User: How can a small helical binder grip a site where greasy side chains lie among charged and polar ones, on a surface of strands and loops? The target is a DUF4440 domain-containing protein from Adhaeribacter.

Target sequence: MKKIGVLCLFWLGFIGNGFAQTAEEKQVTAAVETFKNALITADKNLLESITADELSYGHSSGKVEDKAAFVNGVINDPIKFNLIDLQDQTIRMAGNTALVRHAFNAKITNNGTPGEIKIRNLLVWQKQKGQWKLLARQAFRVP

Starting binder: SHMTPIEILDMLIKMAISIGGKIMNWVDEQLRRYGPNSPGAEPLKELYEKAKKIMNAALDLKI

The two are predicted to dock like this:
Amino acid sequence: MKKIGVLCLFWLGFIGNGFAQTAEEKQVTAAVETFKNALITADKNLLESITADELSYGHSSGKVEDKAAFVNGVINDPIKFNLIDLQDQTIRMAGNTALVRHAFNAKITNNGTPGEIKIRNLLVWQKQKGQWKLLARQAFRVP
Amino acid sequence: SHMTPIEILDMLIKMAISIGGKIMNWVDEQLRRYGPNSPGAEPLKELYEKAKKIMNAALDLKI
Repeated sequence: MKKIGVLCLFWLGFIGNGFAQTAEEKQVTAAVETFKNALITADKNLLESITADELSYGHSSGKVEDKAAFVNGVINDPIKFNLIDLQDQTIRMAGNTALVRHAFNAKITNNGTPGEIKIRNLLVWQKQKGQWKLLARQAFRVP
Repeated sequence: SHMTPIEILDMLIKMAISIGGKIMNWVDEQLRRYGPNSPGAEPLKELYEKAKKIMNAALDLKI
């Protein structure tokens, strides 16, 4: 009788911890989707709300931009994202930090001319006041 | 004006994207005018694909 009751409580404790980790990964996944949608819509408010004020964005070229330059670049650049396909996405949770890696395959128009982008991202997410914000992005080319 | 090497590279990447897109648009216009089976169409299609490859390579560097 007592041994069975202890096992049940132990089992419930494990479910609780596993559920919390799954919830955090779902929040980060949703934040990545919001970031993708913000790029597609070029929505200034969405771009600003999903990114940390401390954002550091490294381009494949080696150029580094802050948040203001990133947001201005998305809004005012002649390149428009039509479709972004995120492939082979992995998430590593580290407390209030999440490391996301994926292939970033996009279809774009450049002043109406069709183009493609095939790169990878490292995204560093940080939970700030209960919300996941993009703290860093490093884009890089693949062979 | 003081441009760093990275700023020069960024400008050149933007120029490659713009020029590549203009070539593609120009070729597409010519193919519409003369039709896809005209005698000059195959060299124009090849030029379009080469310009697209250059533009896409510059796009990968831009992001």

Expert: It has to cover nonpolar surface while giving nearby polar groups partners to replace water. All structures and binding effects here are computed, not measured.

User: What does I6N/L61E/K62D do?

Expert: It is predicted to impair binding. Glu61 gains a salt bridge with target Arg141, but Asn6 lets go of target Lys63. Where binder Lys62 pairs with target Asp77, Asp62 sets acid against acid, a plausible cost.

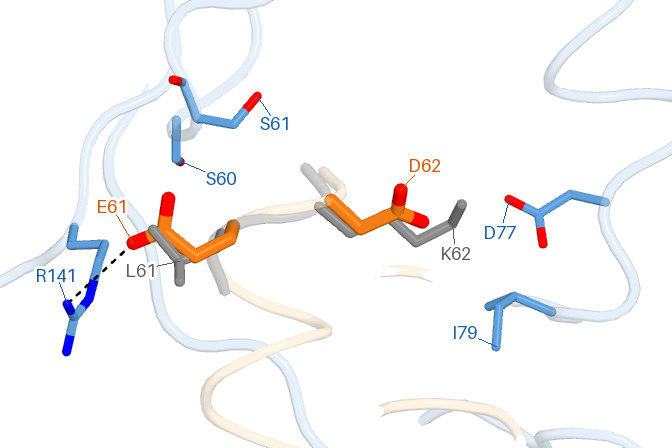
L61E/K62D near target Asp77 and Arg141, with old side chains gray, new ones orange and target residues blue. The close-ups each come from a single predicted structure, whose polar contacts are dashed; the text goes by what most predictions agree on, which may be fewer bonds.

User: How about M24S/K62R/I63V?

Expert: Predicted affinity is lower. Arg62 preserves lysine's contacts, and Val63 still lies against target Ile117 and Ile119. Ser24 only grazes target Thr113, which methionine covers, so lost packing may contribute.

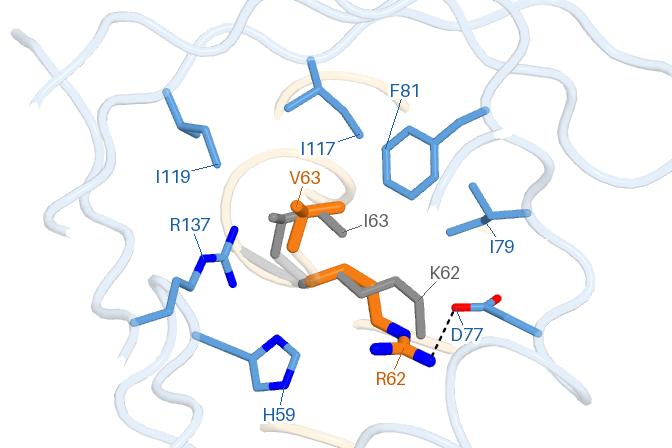
K62R/I63V with target Asp77, Ile117 and Ile119.

User: And I17W/M24N/D60S?

Expert: This variant is predicted to bind far worse. It alters binder residues that touch target Asn110, Thr113 and Ile119, but no reliable bound arrangement emerges, so contacts cannot explain the loss.

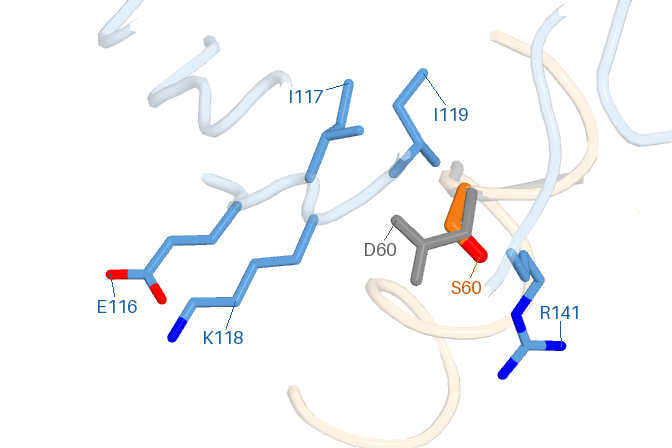
D60S with target Lys118, Ile119 and Arg141.

User: What happens with I17A/L59H/L61I?

Expert: Predicted affinity falls sharply. Ala17 hardly reaches target Asn110, while Ile61 keeps leucine's contacts. His59 hydrogen-bonds to that asparagine but loses leucine's packing against target Ile79 and Gly115; a polar ring may suit this greasy patch poorly.

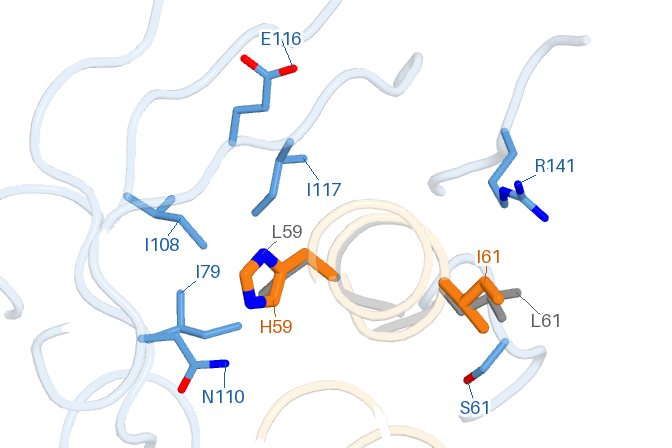
L59H/L61I with target Ile79, Ile108 and Asn110.

User: What about D10L/G21Q/K62N?

Expert: It is predicted to impair binding severely. Gln21 adds hydrogen bonds to target Asn110 and Thr113, but Leu10 and Asn62 give up salt bridges to target Lys63 and Asp77, respectively. Those charge pairs may be worth more.

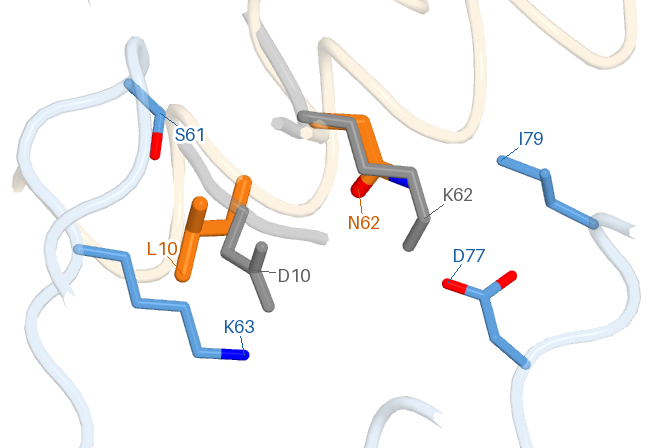
D10L/K62N with target Lys63 and Asp77.

User: How does L9T/L59H/D60W fare?

Expert: Far worse, by predicted affinity. The original side chains rest on target Ser61, Ile108 and Ile119, among others, but the new complex is too uncertain to show what their replacements do.

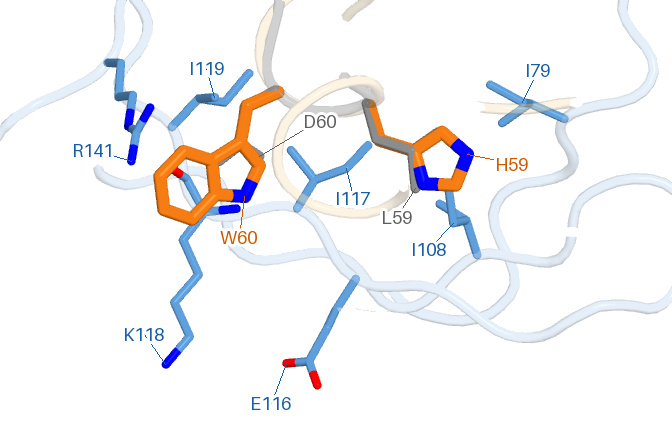
L59H/D60W with target Ile108, Ile117 and Ile119.

User: And L59M/D60S/L61F?

Expert: The variant is predicted to bind worse. Met59 and Phe61 keep the leucines' partners. Ser60 turns to target Arg141, abandoning aspartate's hydrogen bond to the target Lys118 backbone and its packing on target Ile119, which may explain the decline.

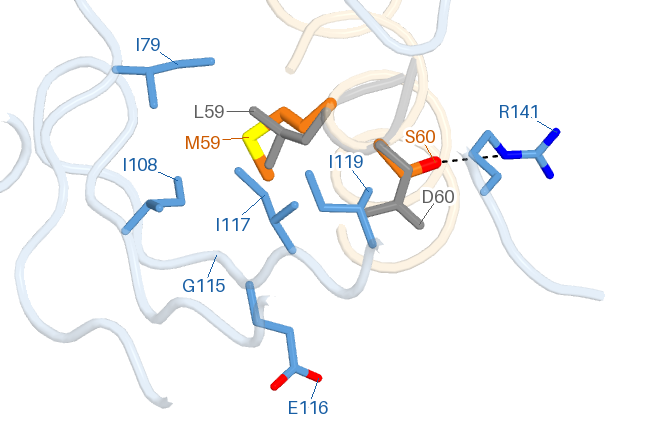
L59M/D60S with target Ile108, Ile119 and Arg141.

User: What follows from L9Q/D60Q/I63D?

Expert: Lower predicted affinity. Asp63 forms a salt bridge with target Arg137, and Gln60 retains the bond to target Lys118. However, Gln9 loosens against target Ser61 and binder Lys62 slips off target Ile79, so polar gains may not repay lost packing.

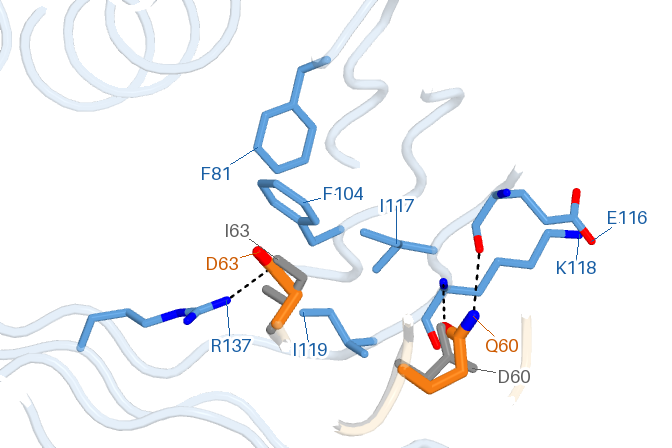
D60Q/I63D with target Lys118, Ile119 and Arg137.

User: What does L9Y/I13F/G21D do?

Expert: It is predicted to impair binding greatly. Phe13 takes over target Ser61 as position 9 loses contact, and Asp21 hydrogen-bonds to target Thr113. Binder Asp10 no longer packs against target Lys63, perhaps because the bulky rings shift the first helix.

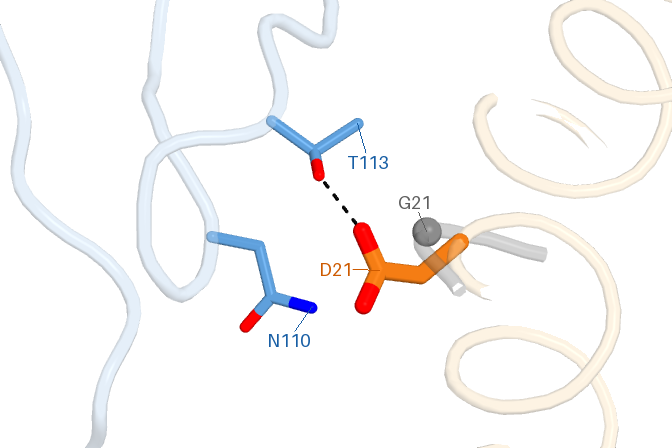
G21D with target Asn110 and Thr113.

User: How about K52F/D60E/I63E?

Expert: Predicted affinity is essentially unchanged. Glu60 preserves aspartate's hydrogen bonds, and Phe52 adds packing on target Gly115 and Glu116. Glu63 brings negative charge near target Asp77, so gains and costs may cancel.

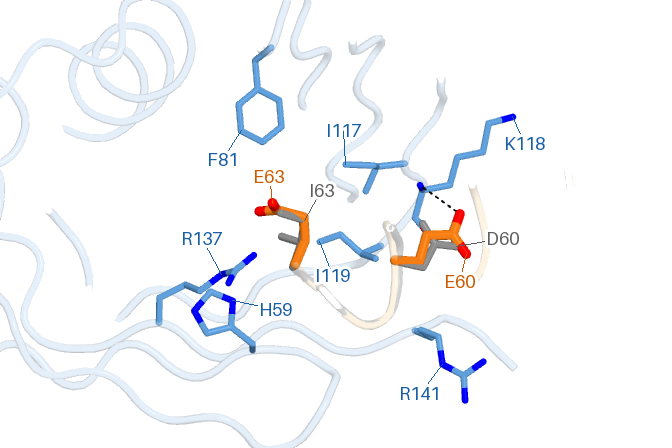
D60E/I63E with target Phe81, Lys118 and Arg137.

User: And R33K/M55L/I63Y?

Expert: This is predicted to improve binding, and becomes the working design. Position 33 stays clear of the target, and Leu55 loses methionine's contact with target Asn110. Tyr63 leaves target Ile119 but spans target Ile79, Phe81 and Ile117. An aromatic ring on that hydrophobic cluster is a likely benefit, though the substitutions are not separated.

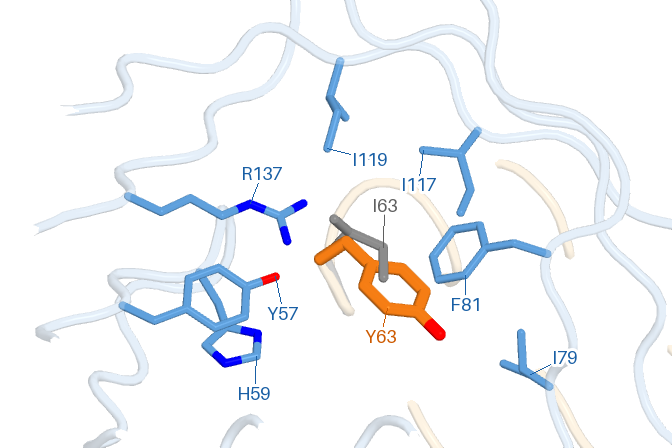
I63Y with target Ile79, Phe81 and Ile117.

User: What does I13L/M24S/D60A do on that background?

Expert: It is predicted to bind much worse. Position 13 still just brushes target Ser61, but Ser24 sheds packing on target Thr113 and Pro114. Ala60 cannot hydrogen-bond through its side chain to target Lys118, and binder Lys62 loses its salt bridge, suggesting that the whole tail loosens.

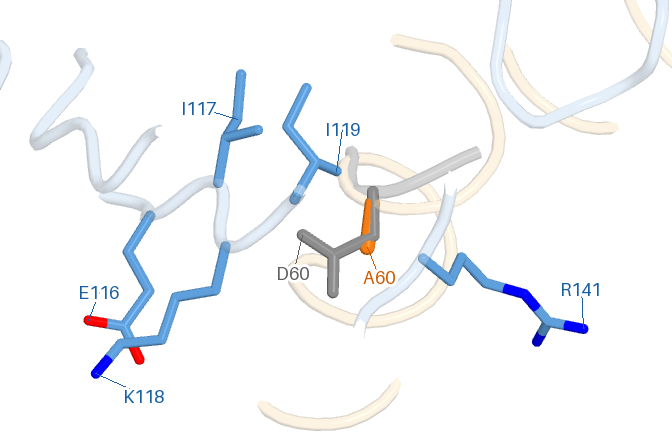
D60A with target Lys118, Ile119 and Arg141.

User: What about I8R/G20T/G21S?

Expert: Predicted affinity is higher, so these substitutions join the working design. Positions 8 and 20 make no lasting target contact before or after. Where glycine scarcely touches, Ser21 packs on target Thr113 and hydrogen-bonds to target Asn110. Its small hydroxyl plausibly fits this polar edge, though replacing glycines could also steady the helix.

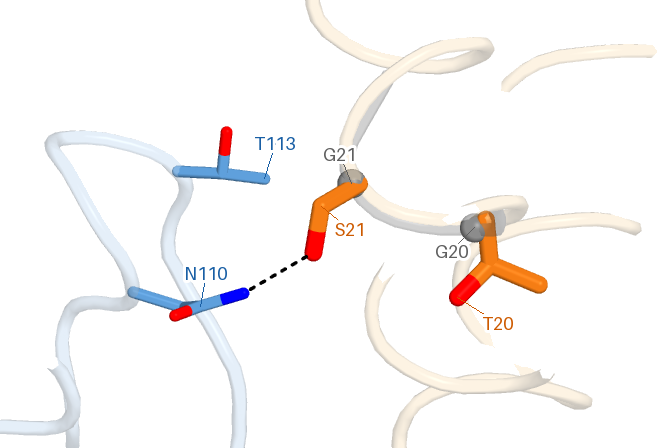
G20T/G21S with target Asn110 and Thr113.

User: And L61M/K62A/Y63V?

Expert: Together they are predicted to impair binding. Met61 leaves target Arg141, Ala62 forfeits the salt bridge to target Asp77, and neither Ala62 nor Val63 reaches target Ile79. Backbone hydrogen bonds persist, so lost side-chain contacts seem the likelier cause.

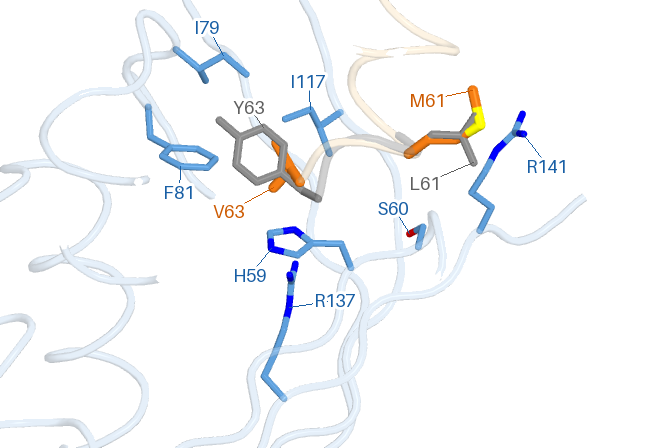
L61M/Y63V with target Ile79, Phe81 and Arg141.

User: How does M24I/K52E/L55V compare?

Expert: It is predicted to bind worse, and the contacts say little about why. Ile24 still rests on target Thr113, position 52 remains unengaged, and Val55 loses only a faint touch around target Pro114.

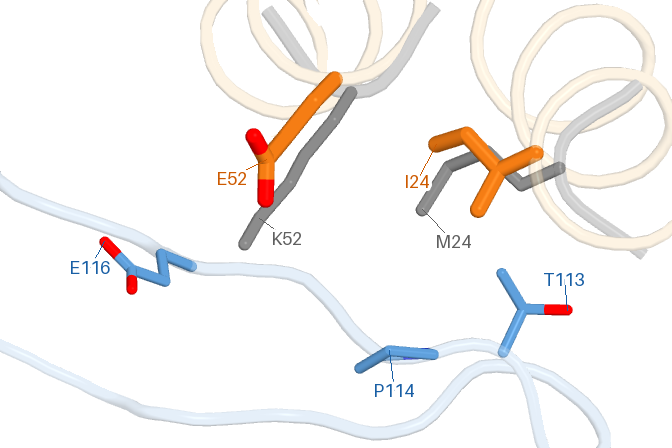
M24I/K52E with target Thr113, Pro114 and Glu116.

User: What happens with D10Q/I17S/Y63F?

Expert: Predicted affinity drops steeply. Position 17 stays marginal. Phe63 covers the same cluster as tyrosine, although its backbone switches from target Tyr57 to target His59 and Arg137. Neutral Gln10 loses the salt bridge to target Lys63, a plausible cause that this variant does not isolate.

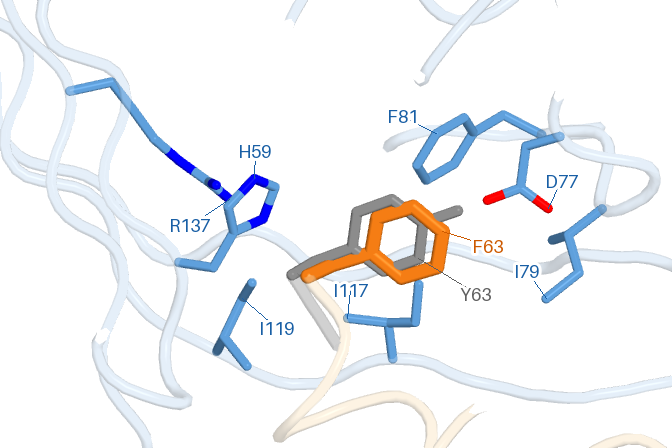
Y63F with target Ile79, Phe81 and Ile117.

User: Which design comes out best, and what does this target want?

Expert: The best carries R33K/M55L/I63Y and I8R/G20T/G21S. It is predicted to bind far better than the start, with a confidently modelled interface.

Final binder: SHMTPIERLDMLIKMAISITSKIMNWVDEQLRKYGPNSPGAEPLKELYEKAKKILNAALDLKY

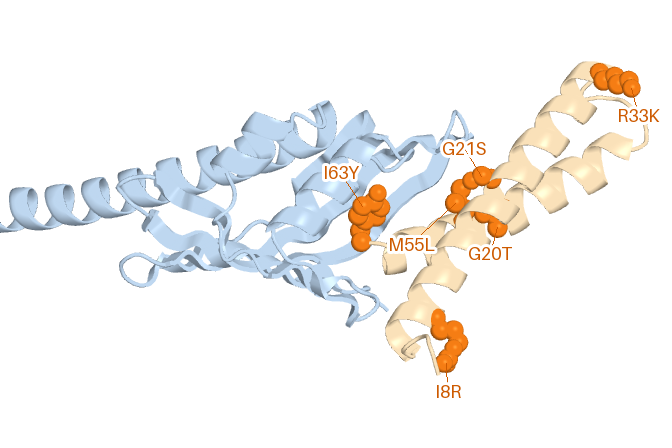
The final complex, with the target pale blue, the binder pale orange and changed side chains as orange spheres.

Because substitutions come in groups, preferences at single positions are inferences. At the binder's C-terminal end, the predictions favor Leu59 against target Ile108, an acid at 60 bonding to the target Lys118 backbone, Leu61 against target Arg141, Lys62 paired with target Asp77, and Tyr63 across target Ile79, Phe81 and Ile117. Backbone hydrogen bonds tie this stretch to target Tyr57, His59, Ser60 and Ser61, while binder Asn56 holds target Glu116.

Along the first helix, they favor nonpolar Ile6 and acidic Asp10 at target Lys63, Leu9 at target Ser61, and small polar Ser21 with Met24 around target Asn110 and Thr113. They disfavor removing the charge at binder positions 10, 60 or 62, histidine at 59, glutamine or aspartate at 21, and trading established packing for extra polar contacts.